Client: How does an antibody grip a site made mostly of strands, where exposed aromatic rings lie among acidic and basic side chains? The target is a DUF2442 domain-containing protein from Gammaproteobacteria: MTSLNSTNFNMSIDVKFAQAFELEIWVKTNAGHRIIQLNSRDEHTAACTDDAPYIECGLDAALHDEEWHTLSGNLAAFVSAISGLTLQKVQSIIVRGNGRVDNITLSP

The starting Fv is: VH: QVQLTESGPGLVAPSQSLSITCTVSGFSLTKYSTHWVRQPPGKGLEWLVVIRVTGRTNYNSALKSRLSISKDNSKSQVFLKMNSLQTDDTAMYYCARGFTFDYWGQGTTLTVSS VL: DIELTQSPATLSVTPGDSVSLSCRASQSVYYLLHWYQQKSHESPRLLIKYISELESGIPSRFSGSGSGTDFTLSINSVETEDFGMYFCQQGYYYSLTFGGGTKLEIK

Predicted structure:
Amino acid sequence: MTSLNSTNFNMSIDVKFAQAFELEIWVKTNAGHRIIQLNSRDEHTAACTDDAPYIECGLDAALHDEEWHTLSGNLAAFVSAISGLTLQKVQSIIVRGNGRVDNITLSP
Amino acid sequence: QVQLTESGPGLVAPSQSLSITCTVSGFSLTKYSTHWVRQPPGKGLEWLVVIRVTGRTNYNSALKSRLSISKDNSKSQVFLKMNSLQTDDTAMYYCARGFTFDYWGQGTTLTVSS
Amino acid sequence: DIELTQSPATLSVTPGDSVSLSCRASQSVYYLLHWYQQKSHESPRLLIKYISELESGIPSRFSGSGSGTDFTLSINSVETEDFGMYFCQQGYYYSLTFGGGTKLEIK
Repeated sequence: MTSLNSTNFNMSIDVKFAQAFELEIWVKTNAGHRIIQLNSRDEHTAACTDDAPYIECGLDAALHDEEWHTLSGNLAAFVSAISGLTLQKVQSIIVRGNGRVDNITLSP
Repeated sequence: QVQLTESGPGLVAPSQSLSITCTVSGFSLTKYSTHWVRQPPGKGLEWLVVIRVTGRTNYNSALKSRLSISKDNSKSQVFLKMNSLQTDDTAMYYCARGFTFDYWGQGTTLTVSS
Repeated sequence: DIELTQSPATLSVTPGDSVSLSCRASQSVYYLLHWYQQKSHESPRLLIKYISELESGIPSRFSGSGSGTDFTLSINSVETEDFGMYFCQQGYYYSLTFGGGTKLEIK
């Protein structure tokens, strides 16, 4: 687990996986904690669900094709679009799976 | 008004199967996960299973081989099946909403007796 | 599985006493620790969620604290309606477990 406690909400991470992986982003919102779970399993849909404390979303399974991919986005916009909540802090980023990660950044 | 109501057979013989239904109202099964929890008489609470809003499931590992859960979102119903019942499966069976269990049903009693 | 150990198993008190109930996890459960009350012949009731967030409708004499592996439910000035069972529950990573419970009973 990477402990961040950041108010910078633009995330970028490079990933290289041969098998399904999960990106977990622990955040604080105006309605309490959320755990954003992005999973690249083939059976996942792209639709996101909010069932507190979890925000569960599917990623494209092509992301575990043994090539480097950059995952990026504004976490505040993401949380607002899915749950209607205001992001206050990014607490931690966890990557689960057997693969490689690089260039983990949170920026303004 | 949020409500969960369990219904089941009450009395079942050993080695048979349990089928119980949780009927919900006041919320959508596409917005909240549903859990089953049991309580043997005079004992504590044991979590059994969750069916998540997506339909994915997670089972109590000790009971996984005997449990299955499904739901019908349009009927607002969640179904629990437990196979190979034994007398120590005698308990109150509850359904509960979400990961905080902010709403519980009244429970349905299962007695497993020959 | 993450084990939750509640202590004491039984707590005998007089109304007006203040008490603390302990819940210890075998590994960190982060914020995902909740407390429930169960009175005789009733379904459990959520008291406190996410360690310290008081559920709507629960009296302010209940409070929760702790972090990581060690958690406490406190009742300031126990009232007669508070007697019953108290359970902690953890929900880390979709594998939920309950503690064994603490019985709060009249002395």

Consultant: It has to cover those rings without burying charges that lack a partner. Every structure and effect we discuss comes from a computed prediction of the interface, not a measurement. Numbering runs sequentially along each chain, and antibody residues are marked heavy or light.

Client: What does heavy V53Y do in CDR-H2?

Consultant: The valine rests against target Thr49 and Asp51. With tyrosine, the variant ranks far lower than the starting design, our incumbent. No reliable pose emerges, so I can only infer that the ring is too bulky here.

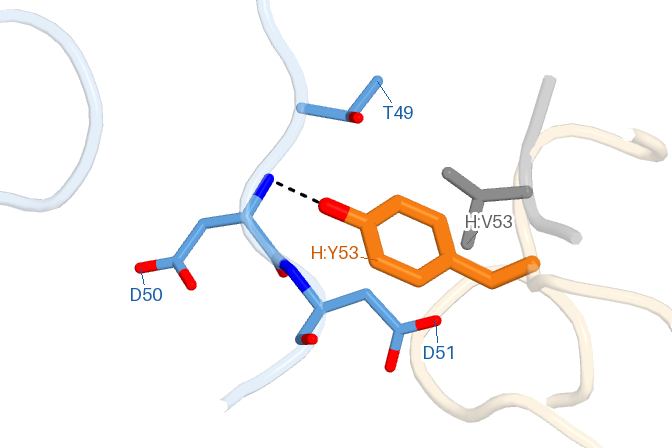
Heavy V53Y beside target Thr49, Asp50 and Asp51, with the old side chain gray, the new one orange and target residues blue. Here and below, any dashes link polar atoms that lie close in one sampled model; the text follows the consensus of the predictions, so the two can differ.

Client: And light Y30L together with light Y92V?

Consultant: Light Tyr30 in CDR-L1 touches target Met1 and Trp26, while light Tyr92 in CDR-L3 touches Trp26 and hydrogen-bonds to target Arg96. The pair is predicted to bind worse. Leucine keeps both contacts, but valine only grazes target Trp26 and Tyr54. Although light Tyr31 gains a bond to the backbone of target Arg34, losing the CDR-L3 ring may cost more. Neither swap is isolated.

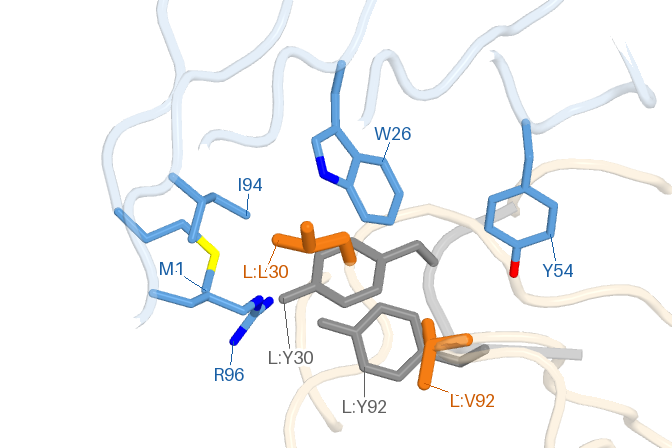
Light Y30L and Y92V near target Met1, Trp26, Tyr54 and Arg96.

Client: What about heavy R56S with light Y92F?

Consultant: Heavy Arg56 in CDR-H2 forms a salt bridge with target Glu56, touches and hydrogen-bonds to His44, and lies near the like-charged Arg41. Light Tyr92 meets target Trp26 and Arg96. The modelled interface deteriorates. Serine hardly reaches the target, whereas phenylalanine contacts its Trp26 and Ile94 and has a backbone hydrogen bond with Arg96. The lost arginine contacts are a plausible cause, though the paired swaps leave that open.

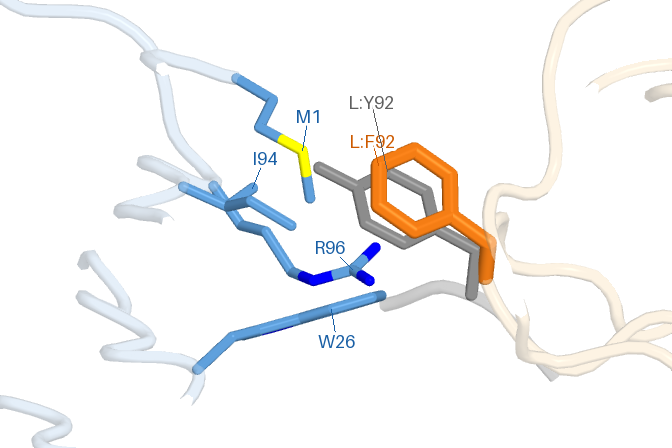
Light Y92F near target Trp26, Ile94 and Arg96, with the old binder laid onto the new pose.

Client: How does light Y31W fare in CDR-L1?

Consultant: The tyrosine lies against target Trp26, His33 and Gln91, hydrogen-bonding to the last. The variant ranks about level, so the incumbent stays. Tryptophan keeps Trp26 and His33 and trades Gln91 for target Arg34, Ile35 and Pro53. Wider packing perhaps just offsets the lost bond.

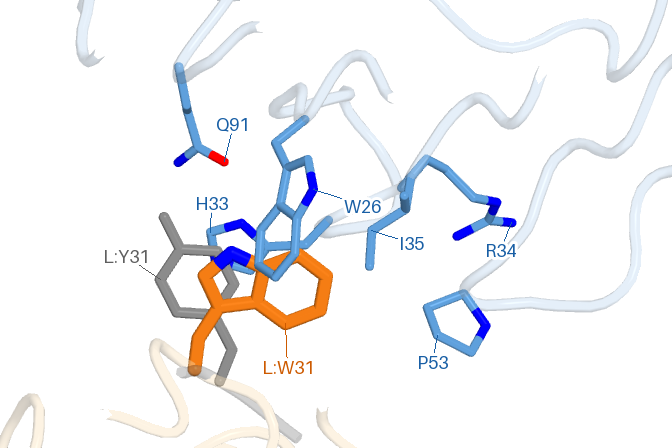
Light Y31W among target Trp26, His33, Arg34, Ile35, Pro53 and Gln91.

Client: What happens with heavy S33R in CDR-H1?

Consultant: The serine has a backbone hydrogen bond with target Asp51. This variant is expected to be a much weaker binder, and its placement is uncertain. A positive charge looks suited to a nearby acid, but there may be no room for so long a side chain.

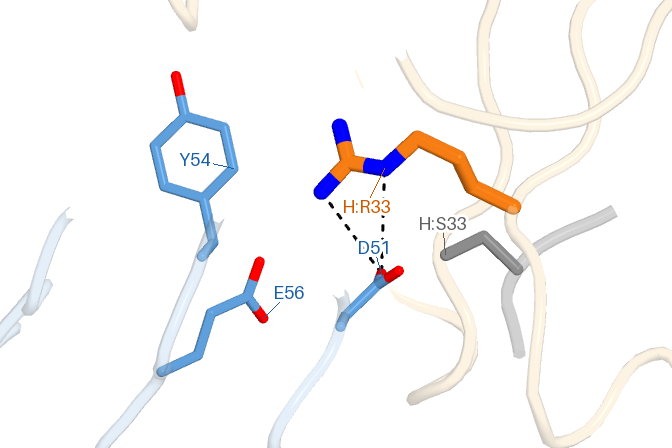
Heavy S33R near target Asp51, Tyr54 and Glu56.

Client: And light Y30Q?

Consultant: That tyrosine covers target Met1 and Trp26. Predicted binding is essentially unchanged, and the swap is not kept. Glutamine retains Trp26, and light Tyr93 picks up packing against target Glu22. An aromatic ring seems dispensable at light position 30.

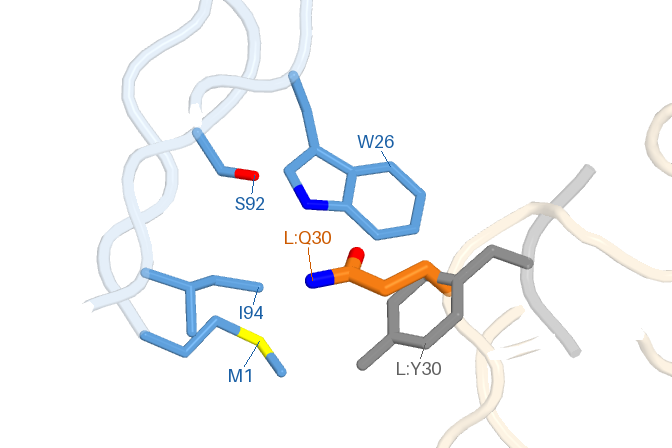
Light Y30Q near target Met1, Trp26, Ser92 and Ile94.

Client: Suppose light Y31N comes with light Y50V?

Consultant: Light Tyr31 meets target Trp26, His33 and Gln91, and light Tyr50 in CDR-L2 leans on target Pro53. The variant ranks far lower, with no dependable pose. Shrinking both side chains probably removes too much packing, but I cannot divide the blame.

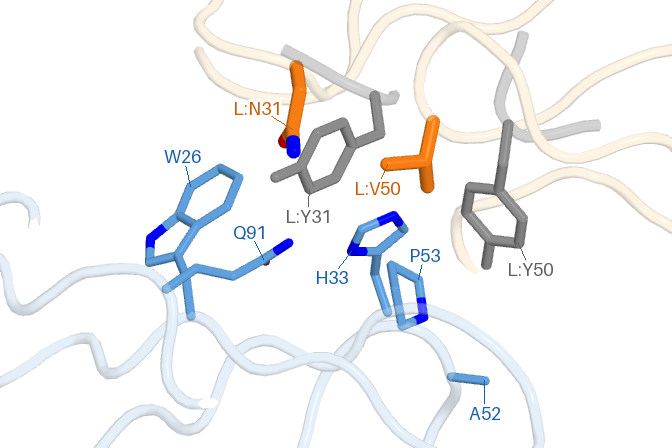
Light Y31N and Y50V near target Trp26, His33, Pro53 and Gln91.

Client: What of light L32Q plus light Y94L?

Consultant: Light Leu32 in CDR-L1 touches target Trp26 and Ile35. Light Tyr94 in CDR-L3 sits against target Gln37 and Tyr54 and hydrogen-bonds to that glutamine. The modelled interface deteriorates sharply, leaving no trustworthy contacts to read. An amide on a nonpolar patch could be responsible, as could losing the tyrosine's ring and hydroxyl.

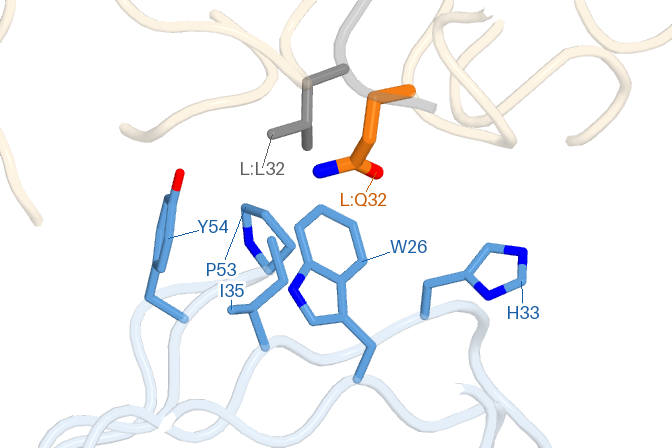
Light L32Q near target Trp26, His33, Ile35 and Tyr54.

Client: What does heavy F99L do in CDR-H3?

Consultant: The phenylalanine presses against target Pro53 and Tyr54. With leucine, the antibody is predicted to bind much worse and cannot be placed with confidence. Proline and tyrosine both pack well against flat aromatic faces, which may be what leucine lacks.

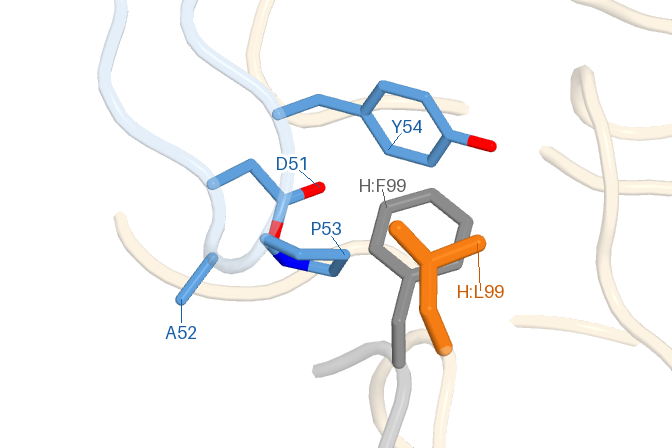
Heavy F99L beside target Asp51, Ala52, Pro53 and Tyr54.

Client: And heavy F99W?

Consultant: It replaces the same ring on target Pro53 and Tyr54. This variant ranks higher and becomes the incumbent. Tryptophan keeps both contacts and adds a hydrogen bond to target Asp51, although the bonds from heavy Ser33 to Asp51 and light Tyr31 to target Gln91 disappear. Indole offers an aromatic face plus an NH donor, which likely suits a nonpolar patch bordered by an acid.

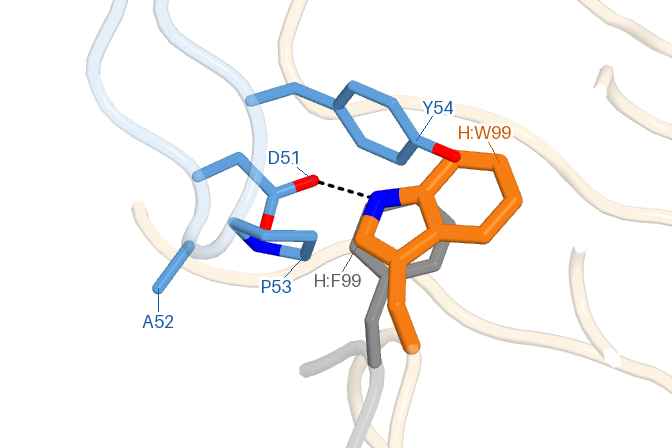
Heavy F99W beside target Asp51, Ala52, Pro53 and Tyr54.

Client: How does light Y31W behave on this background?

Consultant: The tyrosine now touches target Trp26 and His33. The ranking barely moves, and the incumbent stands. Tryptophan adds target Arg34, Ile35 and Pro53 and a hydrogen bond to His33, but light Leu32 loses Ile35. Some of the packing may simply pass between neighbours.

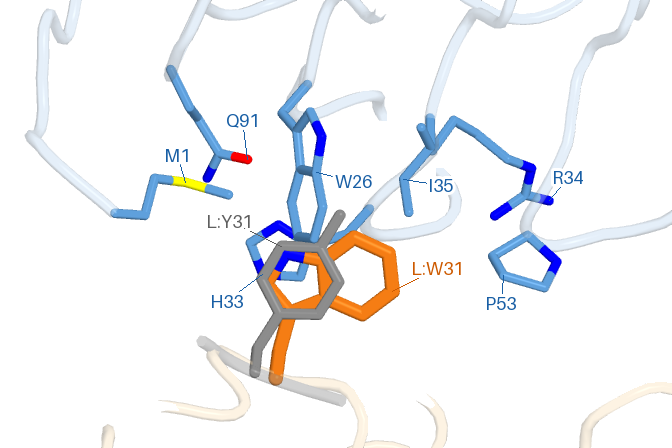
Light Y31W near target Trp26, His33, Arg34, Ile35 and Pro53.

Client: What about heavy R56Y?

Consultant: Here the arginine pairs with target Glu56 while sitting close to target Arg41. Predicted binding is about the same, so arginine stays. Tyrosine settles against target Glu43, and heavy Ser33 regains its backbone bond with target Asp51. Relief from charge repulsion may balance the lost salt bridge.

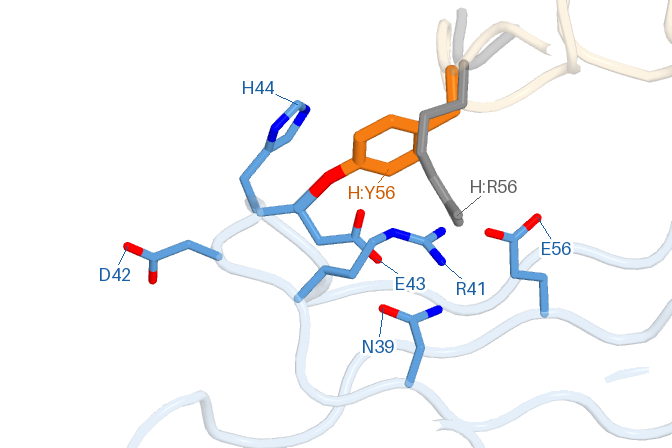
Heavy R56Y near target Arg41, Glu43, His44 and Glu56.

Client: And heavy T54L in CDR-H2?

Consultant: The threonine contacts only target Thr49. The variant is expected to be a stronger binder and takes over as incumbent. Leucine spans target Ala47, Thr49 and Glu56, with a backbone hydrogen bond to His44. Heavy Ser33 and Arg52 gain bonds to target Asp51 and Gln37 respectively, and heavy Arg56 reaches target Asn39, while light Leu32 and Tyr94 lose target Ile35 and Tyr54. The longer nonpolar side chain probably fills space that threonine leaves open.

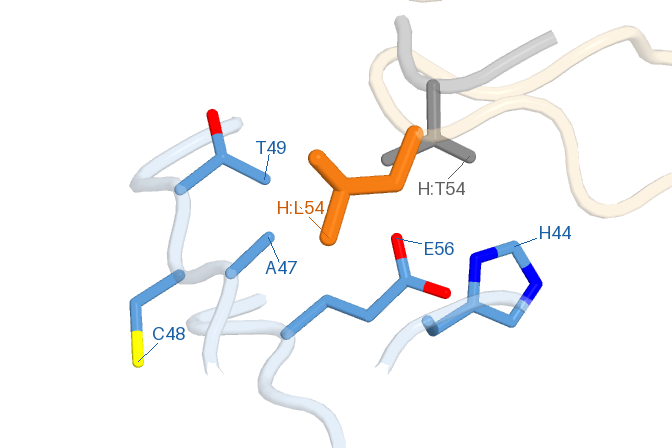
Heavy T54L among target His44, Ala47, Thr49 and Glu56.

Client: What comes of heavy Y32R in CDR-H1?

Consultant: The tyrosine only brushes target Asp51. The variant ranks alongside the incumbent and is not carried forward. Arginine forms a salt bridge with that aspartate, but the cost of pulling water off both charges may cancel the benefit. Light Gly91 also loses its backbone bond with target Tyr54.

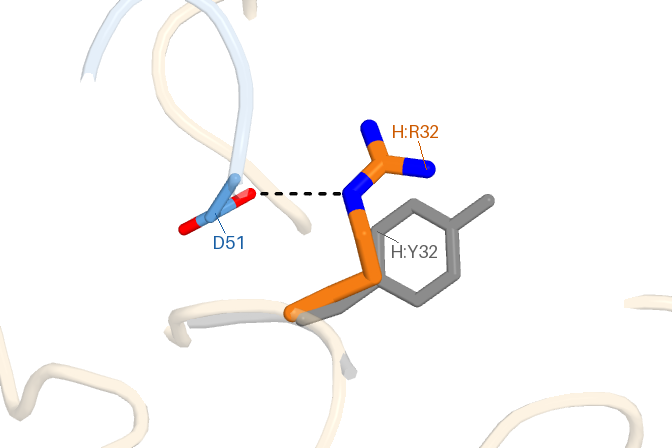
Heavy Y32R beside target Asp51.

Client: How about heavy R52W with light Y31W?

Consultant: Heavy Arg52 in CDR-H2 hydrogen-bonds to target Gln37 and lies against Glu56 in a salt bridge. Light Tyr31 touches target Trp26 and His33. The modelled interface improves, and both swaps enter the incumbent. Heavy Trp52 covers target Gln37, Tyr54 and Glu56, while light Trp31 adds target Ile35 and Pro53. Heavy Arg56 gains a salt bridge with target Glu22, and light Tyr94 recovers target Tyr54 as light Gly91 loses its bond there. Since light Y31W alone is neutral on earlier backgrounds, I suspect the packing of heavy Trp52, but the gain could require both.

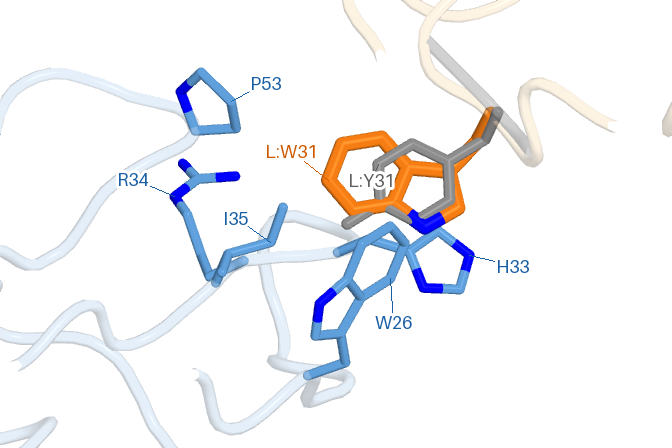
Light Y31W against target Trp26, His33, Ile35 and Pro53.

Client: What does heavy R56P do?

Consultant: The arginine now pairs with target Glu22, hydrogen-bonds to Gln37, and touches Asn39 and the like-charged Arg41. The variant is predicted to bind far worse, and no convincing pose results. Since tyrosine is tolerated here on an earlier background, proline may distort the loop besides removing those contacts.

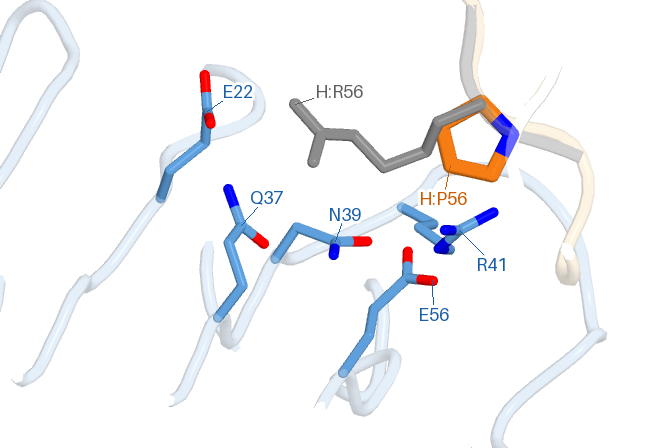
Heavy R56P, laid onto the earlier design's pose, near target Glu22, Gln37, Asn39 and Arg41.

Client: And heavy V53T with heavy L54G?

Consultant: The valine rests on target Thr49 and Asp51. The leucine covers target Ala47, Thr49 and Glu56, its backbone bond now going to Arg41. The variant ranks lower, so the incumbent holds. Threonine keeps valine's contacts and adds a hydrogen bond to Thr49, but glycine makes no lasting contact, and light Trp31 loses target Pro53. Lost leucine packing and a looser loop are likely causes, though neither swap appears alone.

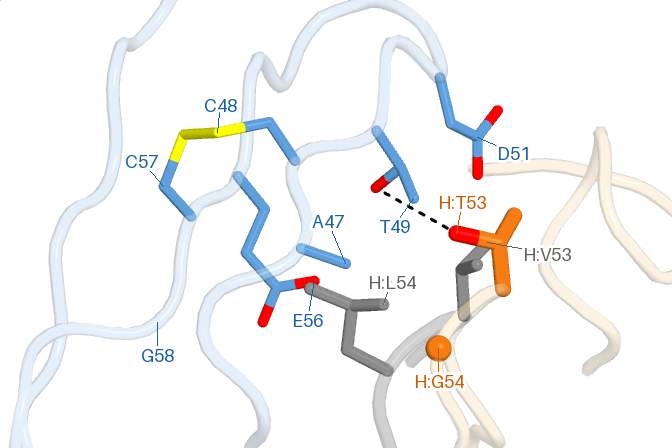
Heavy L54G and V53T near target Ala47, Thr49, Asp51 and Glu56.

Client: Which design is best overall?

Consultant: The one carrying heavy R52W, T54L and F99W with light Y31W. It ranks far higher than the start, and its predicted interface is confident. Its sequence is: VH: QVQLTESGPGLVAPSQSLSITCTVSGFSLTKYSTHWVRQPPGKGLEWLVVIWVLGRTNYNSALKSRLSISKDNSKSQVFLKMNSLQTDDTAMYYCARGWTFDYWGQGTTLTVSS VL: DIELTQSPATLSVTPGDSVSLSCRASQSVYWLLHWYQQKSHESPRLLIKYISELESGIPSRFSGSGSGTDFTLSINSVETEDFGMYFCQQGYYYSLTFGGGTKLEIK

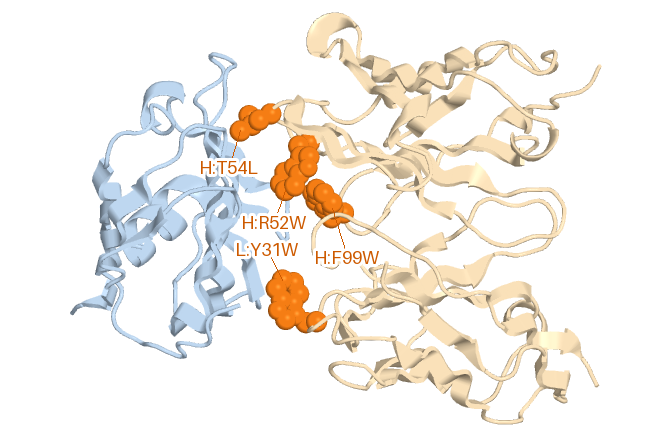
The whole final complex, with the target pale blue, the binder pale orange and side chains that differ from the start as orange spheres.

Client: So what does this target want from a binder?

Consultant: The predictions favor aromatic cover over two patches. Target Pro53 and Tyr54 take tryptophan at heavy 99, which also bonds to target Asp51, supported by heavy Trp52 and light Tyr50 and Tyr94. Target Trp26 takes rings at light 31 and 92, while light 30 is more forgiving. Around target Thr49, they favor compact valine at heavy 53 and leucine at heavy 54.

They argue against arginine at heavy 33, tyrosine at heavy 53, proline at heavy 56 and leucine at heavy 99. Paired swaps also caution against glycine at heavy 54 and against stripping the light chain's central rings. An added salt bridge need not help: the predicted gains come with larger nonpolar or aromatic side chains where they seem to have room.